The binder, a nanobody, covered an aromatic pocket on a jawed-vertebrate peptidylprolyl isomerase, together with the charged residues and loops around its rim. The structures were computed, and every effect on binding came from a prediction model's assessment of the interface, with nothing measured.

Target sequence: HLLLLFWISGSTFPKKGQTCVVHYVGSLTDGRKFDSSRDRGKPFKFKIGKQEVIRGWDEGVAQMSVGQRAKLTCTPDFAYGSKGHPGIIPPNATLIFDVELIGLE

Starting nanobody: QVQLVETGGGLVQPGGSLRLSCTASGFTFKNYAMNWVRQAPGKGLEWLSGIIPSGDIISYADSVKGRFTISRDNAKNTLYLQMNSLQPDDTAVYFCARLDNSVIEDPGASMKYWGQGTQVTVSS

Predicted complex (target, then binder):
């Protein structure tokens, strides 16, 4: 299940196949941060709706307008399920992302 | 340029131990999650272990859990893998890899930068 919280304020939304430019911080439900594009000082780019990213992002970022910042809560079935992700995401993890959609390219 | 250099491989008898090191340069090591991956002769890549930038979250593949310990020293830009109770089927080339973005669905696409690898051979 996917939960999107806060601010609906724009009119420009991503279309399937567009490149989204985002900053994000990812945390587990206990607050431990596992990843941050903000710490690296480098926005992340991906093509939306192309399964380049976890399902929660393809669906969640599609509902954001340019300039919006949102909290995406991704249960395991919208993230990495029972397998987890090599290196950092444990099995059956719910992930919380603070995502800012900076732009589209 | 991003560089990762693995060292510490070698020949060891079954039951033995080795400690691998991976020295990083060309990027801010402390801001990236890091992984160990191996490739046995004639086989594909096998992910072994990962560690987040702070070191607070560590994960292991079932095949190495309890025998291998990942760690990092961010002041020295170095990732480590302590390998205990080595067996012949641990024979492989061992690589360290940088994790770029955790949200990338394909693990291979999330780890674009690798070292040259170091050979570990476990045989009597």
């Amino acid at each position: 299940h996917l939960l999107l919280l806060f601010w609906i304020s724009g009119s420009t939304f991503p279309k399937k196949g567009q490149t989204c430019v985002v900053h994000y911080v990812g945390s587990l439900t206990d607050g431990r941060k596992f990843d941050s594009s903000r710490d690296r000082g480098k926005p992340f780019k991906f093509k939306i709706g192309k399964q380049e990213v976890i399902r929660g992002w393809d669906e969640g970022v599609a509902q954001m307008s340019v300039g919006q910042r949102a909290k995406l809560t991704c249960t395991p079935d919208f993230a990495y399920g029972s397998k987890g992700h090599p290196g950092i995401i444990p099995p059956n993890a719910t992930l919380i992302f603070d995502v800012e959609l900076i732009g589209l390219e | 340029q991003v560089q990762l250099v693995e060292t510490g491989g070698g020949l060891v008898q079954p039951g033995g131990s080795l400690r691998l090191s991976c020295t990083a340069s060309g990027f801010t090591f402390k801001n990236y999650a890091m992984n160990w991956v191996r490739q046995a002769p004639g086989k594909g890549l096998e992910w072994l272990s990962g560690i987040i930038p702070s070191g607070d979250i560590i994960s292991y593949a079932d095949s190495v859990k309890g025998r291998f310990t990942i760690s990092r020293d961010n002041a020295k830009n170095t990732l480590y893998l302590q390998m205990n109770s080595l067996q012949p089927d641990d024979t492989a080339v061992y690589f360290c890899a940088r994790l770029d973005n955790s949200v990338i669905e394909d693990p291979g696409a999330s780890m674009k930068y690798w070292g040259q690898g170091t050979q570990v051979t476990v045989s009597s």

Residues are numbered sequentially along each chain, without an antibody scheme. Each mutant was made from and compared with the reference, the best design so far, initially the starting nanobody.

## Mutant 1: positions 100 and 107

The binder's CDR3 loop received lysine in place of Asp100, whose backbone hydrogen-bonded to target Arg40, and isoleucine in place of Pro107, which rested on target Pro86. The mutant ranked far lower and could not be placed reliably on the target. A positive charge near Arg40 or the loss of proline's rigidity may have contributed.

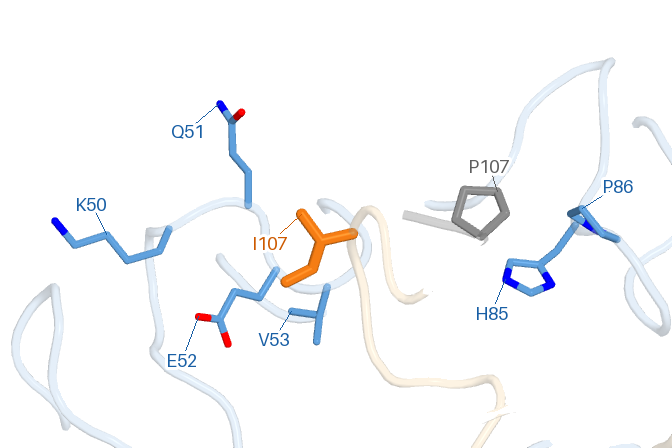
Isoleucine in place of Pro107, overlaid on the reference pose near target His85 and Pro86, with the old side chain gray, the new one orange and target residues blue. These views use one predicted model apiece and draw its polar contacts as dashes; a bond that most other predictions lack is treated as absent in the text.

## Mutant 2: positions 102 and 103

Aspartate went in place of Ser102, which hydrogen-bonded to target Asp35, and isoleucine in place of Val103, which sat among target Phe44, Trp57 and Phe97. Predicted affinity was much lower. No dependable complex emerged, although repulsion between the new carboxylate and Asp35 was a plausible cause.

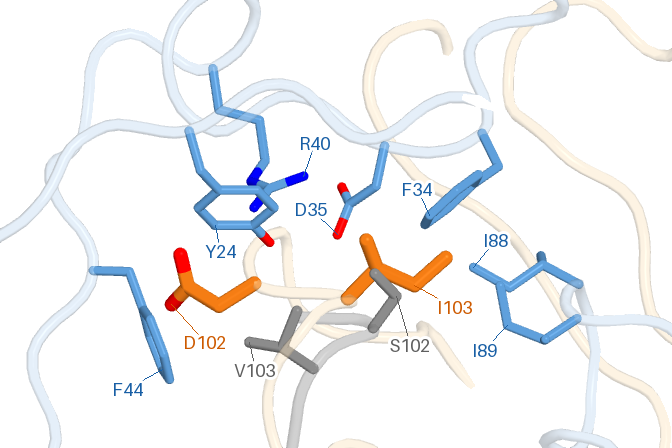
Aspartate at 102 and isoleucine at 103, overlaid on the reference pose near target Phe34, Asp35 and Phe44.

## Mutant 3: positions 35, 101 and 103

The swaps were serine in place of Asn35, which grazed target Pro86 and Gly87; tryptophan in place of Asn101, which hydrogen-bonded to target Tyr24; and leucine in place of Val103 in the pocket. They were predicted to be severely damaging. The binding geometry was uncertain, but two enlarged side chains may have crowded the pocket.

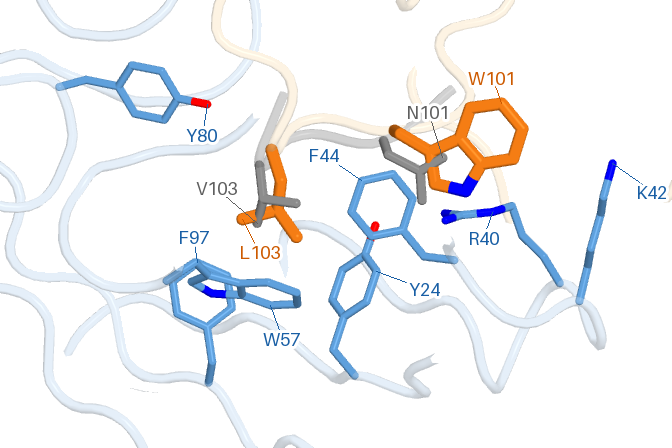
Tryptophan at 101 and leucine at 103, with target Tyr24, Phe44 and Trp57.

## Mutant 4: positions 52 and 102

This mutant had leucine in place of Ile52, which touched target Phe34 and Ile88, and arginine in place of Ser102, beside target Asp35. It ranked lower. Arginine formed a salt bridge with Asp35 but approached the like-charged target Arg40. Leucine lost Ile88, and CDR2 lost hydrogen bonds to target Gly87 and Arg32, costs that probably outweighed the bridge.

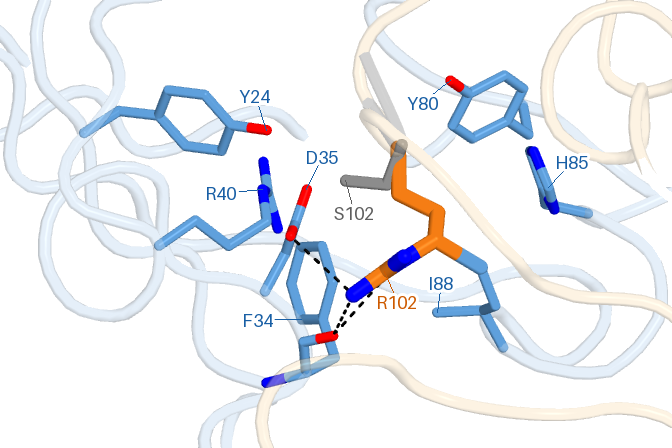
Arginine in place of Ser102, with target Phe34, Asp35 and Arg40.

## Mutant 5: positions 31 and 57

Leucine in place of Asn31, which hydrogen-bonded to the backbone of target Asp39, accompanied proline in place of Ile57, which lay against target Leu28 and Arg32. The result was a much poorer predicted binder with no reliable orientation. Proline may have distorted CDR2, but neither swap was isolated.

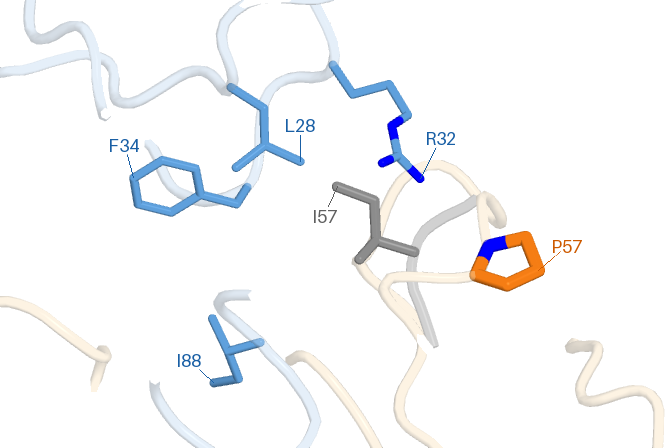
Proline in place of Ile57, with target Leu28 and Arg32.

## Mutant 6: positions 31 and 105

Tyrosine went in place of Asn31, beside target Asp39, and arginine in place of Glu105, which touched target Val53 and shared a backbone hydrogen bond with target Glu52. The pair was predicted to be advantageous, and this mutant became the reference. Tyrosine traded a hydrogen bond for packing against target Asp39 and Arg40. Arginine kept the earlier contacts and reached target Gln51. Broader packing or a more suitable charge near Glu52 could explain the gain.

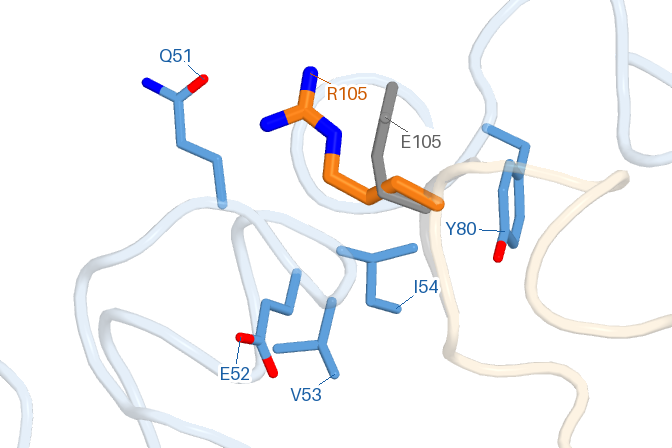
Arginine in place of Glu105, with target Gln51, Glu52 and Val53.

## Mutant 7: positions 50 and 100

The binder took glutamate in place of Gly50, which skimmed target Gly87, and asparagine in place of Asp100, beside target Arg40. It was far inferior by the score, and its placement was uncertain. Glutamate may have lacked room against the target loop, while asparagine removed a possibly useful negative charge.

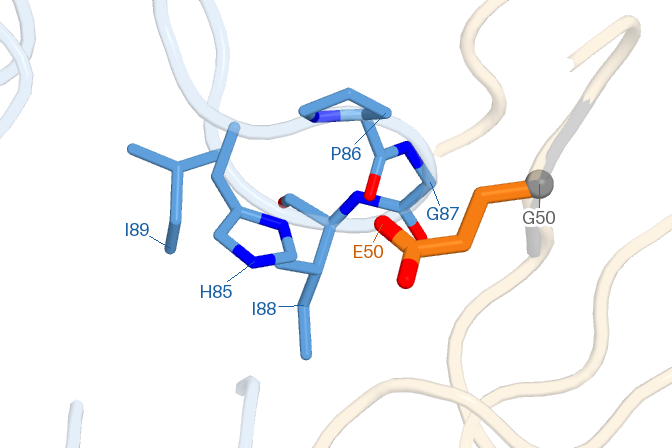
Glutamate in place of Gly50, overlaid on the reference pose near target Gly87 and Ile88.

## Mutant 8: positions 100, 101 and 103

Arginine in place of Asp100, isoleucine in place of Asn101 and leucine in place of Val103 altered the partners of target Arg40, Tyr24 and Trp57, respectively. Predicted affinity was far lower. Leucine still occupied the pocket, but positions 100 and 101 lost their hydrogen bonds, and arginine found no stable partner, perhaps because Arg40 repelled it.

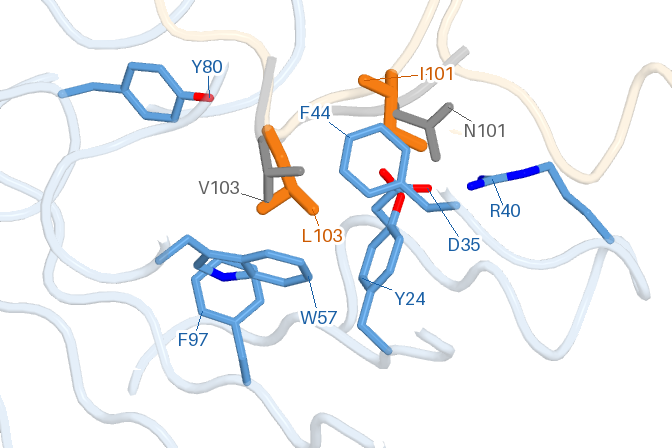
Isoleucine at 101 and leucine at 103, with target Tyr24, Phe44 and Trp57.

## Mutant 9: positions 50 and 102

Threonine stood in place of Gly50, near target Gly87, and lysine in place of Ser102, the partner of target Asp35. This mutant ranked much lower. Lysine formed a salt bridge with Asp35 and threonine met target Gly87 and Ile88, but binder Ile52 lost target Phe34 and Ile88. The added bulk seemed to displace existing packing.

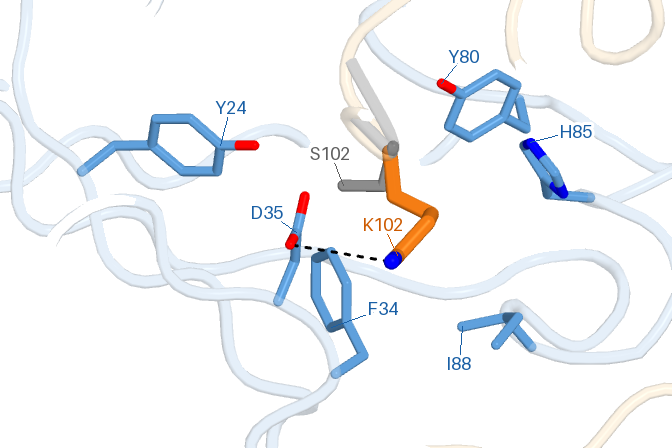
Lysine in place of Ser102, with target Phe34, Asp35 and His85.

## Mutant 10: positions 32 and 57

The swaps were aspartate in place of Tyr32, which leaned on target Arg40, and valine in place of Ile57, which touched target Leu28 and Arg32. They were predicted to be strongly damaging. Aspartate formed a salt bridge with Arg40, but valine scarcely reached Arg32, and binder Asp56 lost its hydrogen bond there. Charge pairing apparently did not compensate for reduced packing.

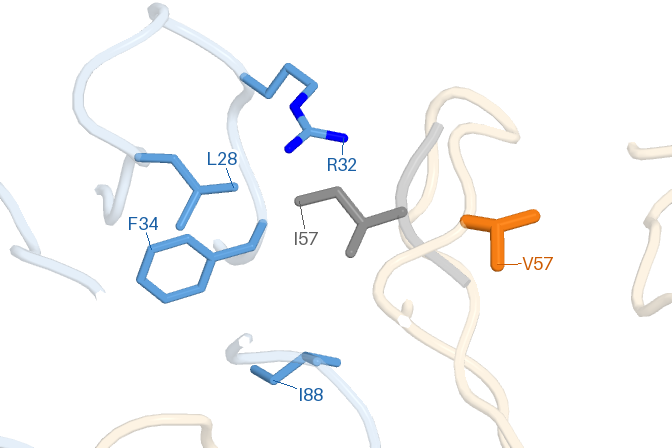
Valine in place of Ile57, with target Leu28 and Arg32.

## Mutant 11: positions 102, 103 and 105

CDR3 received proline in place of Ser102, beside target Asp35; isoleucine in place of Val103 in the pocket; and proline in place of Arg105, beside target Glu52. The mutant was inferior by the score. Isoleucine broadened the pocket contacts, but hydrogen bonds to Asp35 and Glu52 disappeared. Proline has no backbone NH to donate, which probably contributed.

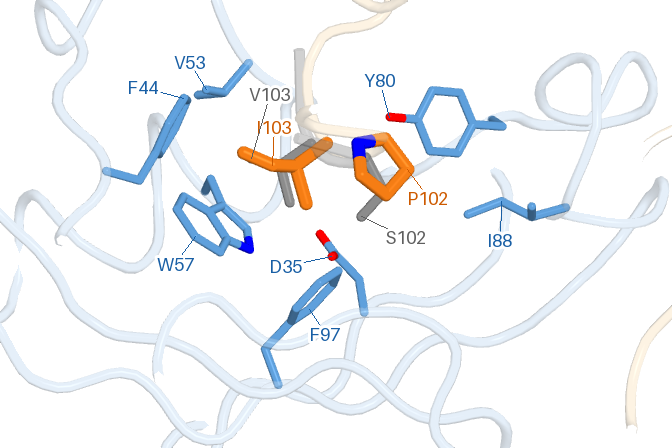
Proline at 102 and isoleucine at 103, with target Asp35, Trp57 and Tyr80.

## Mutant 12: positions 101, 102 and 104

Glycine went in place of Asn101 and serine in place of Ile104, both contacts of target Phe44, with proline in place of Ser102, beside target Asp35. This was a far poorer predicted binder. Hydrogen bonds to target Tyr24, Asp35 and Arg40 vanished and packing on Phe44 diminished, suggesting a more loosely seated loop.

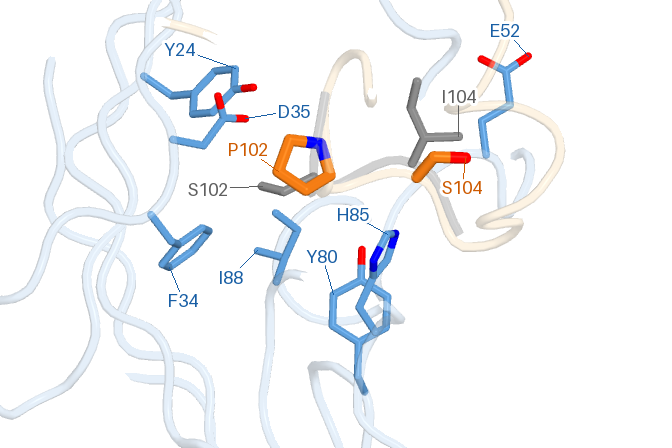
Proline at 102 and serine at 104, with target Asp35 and Tyr80.

## Mutant 13: position 59

The only swap was aspartate in place of Ser59, which lightly touched target Gly87 and Ile88. Predicted affinity was lower. Aspartate merely grazed Gly87, and binder Ser102 lost contact with Ile88. These small changes did not clearly explain the result, though a carboxylate may suit this loop poorly.

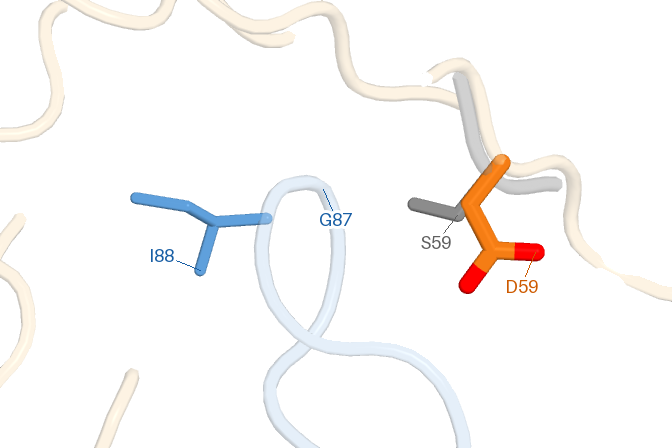
Aspartate in place of Ser59, with target Gly87 and Ile88.

## Mutant 14: positions 31 and 52

Tryptophan in place of Tyr31, which covered target Asp39 and Arg40, was combined with methionine in place of Ile52, which met target Phe34 and Ile88. The combination ranked lower. Both positions kept their partners, but binder Asp100 lost its bond to Arg40 and binder Ser102 lost Ile88, possibly reflecting a shift of CDR3.

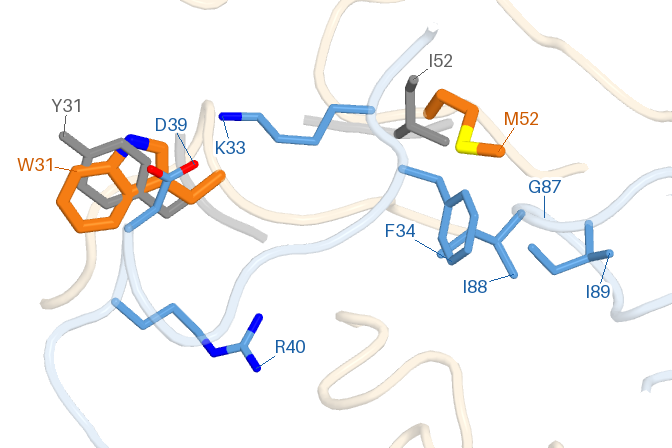
Tryptophan at 31 and methionine at 52, with target Phe34, Asp39, Arg40 and Ile88.

## Mutant 15: positions 56, 100 and 105

Tyrosine in place of Asp56, arginine in place of Asp100 and lysine in place of Arg105 changed residues whose backbones bonded to target Arg32, Arg40 and Glu52, respectively. The set was predicted to be highly damaging. Of those bonds, only the one to Glu52 survived. Removing acidic residues beside two target arginines was a likely cost.

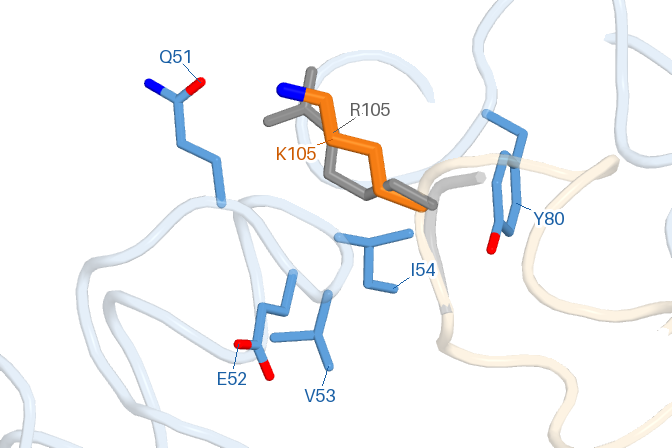
Lysine in place of Arg105, with target Gln51, Glu52 and Val53.

## Mutant 16: positions 56, 59 and 99

This mutant carried alanine in place of Asp56, beside target Arg32; aspartate in place of Ser59, near target Gly87; and tyrosine in place of Leu99, which touched target His85 and Ile88. It ranked far lower and gave no trustworthy complex. Aspartate at 59 had been unfavorable alone, and tyrosine's bulk may have added to the penalty.

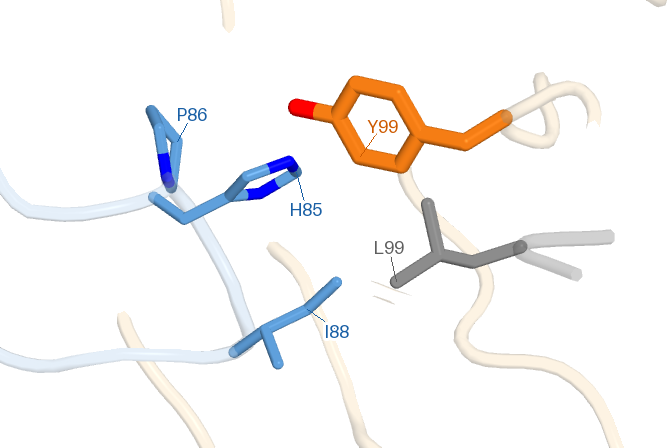
Tyrosine in place of Leu99, with target His85, Pro86 and Ile88.

## Mutant 17: positions 32, 51 and 52

Glycine in place of Tyr32, valine in place of Ile51 and valine in place of Ile52 shortened residues facing target Arg40, Gly87 and Phe34, respectively. Predicted affinity was much lower. The arrangement of the complex was unresolved, so lost packing, including that of the tyrosine ring, remained a tentative explanation.

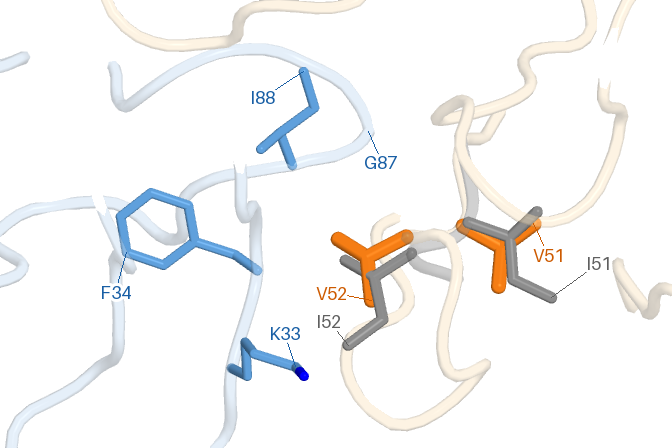
Valines in place of Ile51 and Ile52, with target Phe34, Gly87 and Ile88.

## Mutant 18: positions 100, 102 and 104

The swaps were glutamate in place of Asp100, beside target Arg40; alanine in place of Ser102, which hydrogen-bonded to target Asp35; and phenylalanine in place of Ile104, which touched target Phe44. The mutant was superior by the score and became the reference.

All three positions kept their backbone hydrogen bonds, and phenylalanine extended to target Glu52 and Val53. Binder Val103 gained target Tyr24, Val53 and Tyr80 while losing Phe97. Wider packing with the charge at 100 preserved may have outweighed the loss of side-chain hydrogen bonds from positions 101 and 102, although no swap could be credited alone.

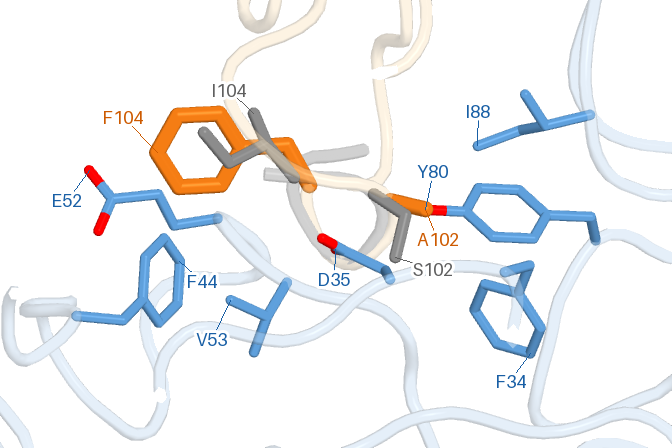
Alanine at 102 and phenylalanine at 104, with target Asp35, Phe44, Glu52 and Val53.

## Mutant 19: position 52

Threonine went in place of Ile52, which lay against target Phe34 and Ile88. This was a better predicted binder and became the reference. Threonine kept both contacts. Binder Ala33, Trp47 and Asp56 gained interactions with target Ile88, Pro86 and Arg32, respectively, while binder Ile51 lost its bond to target Gly87. The smaller branched side chain may have let its neighbors settle closer.

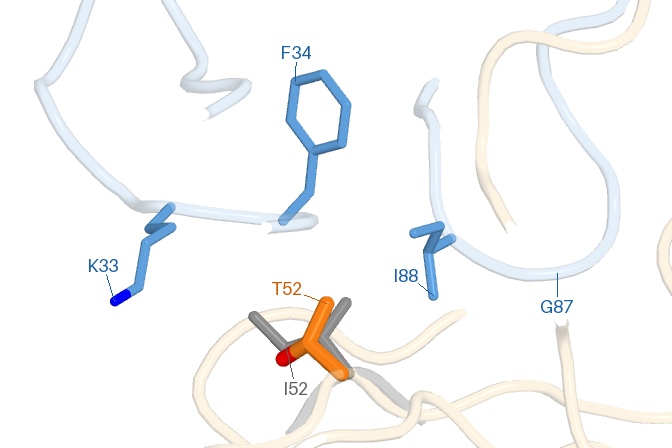
Threonine in place of Ile52, with target Phe34 and Ile88.

## The resulting design and the target's preferences

Mutant 19 was the best design overall and ranked far higher than the start. It carried forward Tyr31, Thr52, Glu100, Ala102, Phe104 and Arg105.

Final sequence: QVQLVETGGGLVQPGGSLRLSCTASGFTFKYYAMNWVRQAPGKGLEWLSGITPSGDIISYADSVKGRFTISRDNAKNTLYLQMNSLQPDDTAVYFCARLENAVFRDPGASMKYWGQGTQVTVSS

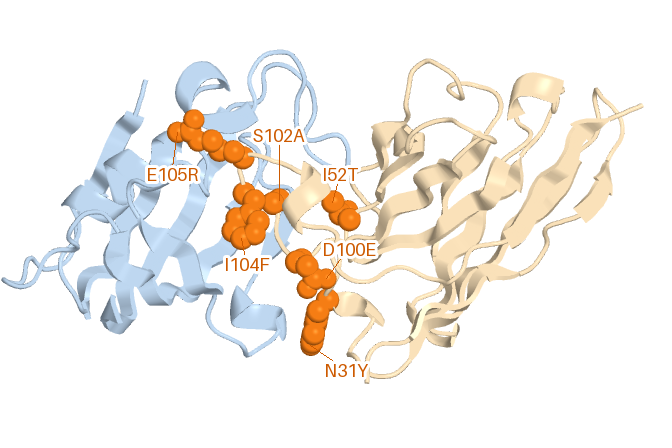
The final complex, with the target pale blue, the binder pale orange and side chains that differ from the start as orange spheres.

The predictions favored a CDR3 that seated Val103 among target Phe44, Trp57 and Phe97 and made backbone hydrogen bonds to target Asp35, Glu52, Ile54 and Tyr80. The preferred loop had an acidic residue at 100, asparagine at 101, a small residue at 102, an aromatic ring at 104 and arginine at 105, which paired with target Asp58 in the final model.

Around the rim, they favored tyrosines at binder positions 31 and 32 against target Arg40, compact threonine at 52 against target Phe34 and Ile88, and isoleucine at 57 against target Leu28 and Arg32. Binder Trp47, Ser59, Leu99 and Pro107 held the target loop from His85 to Ile88.

They disfavored designs with a positive charge at binder position 100, either charge at 102, aspartate at 59, added bulk at 50, small residues at 32, or proline at 57, 102 or 105. New salt bridges did not rescue mutants that lost existing packing and backbone bonds. Only threonine at 52 and aspartate at 59 were tested alone, so the other preferences were inferred from combined swaps.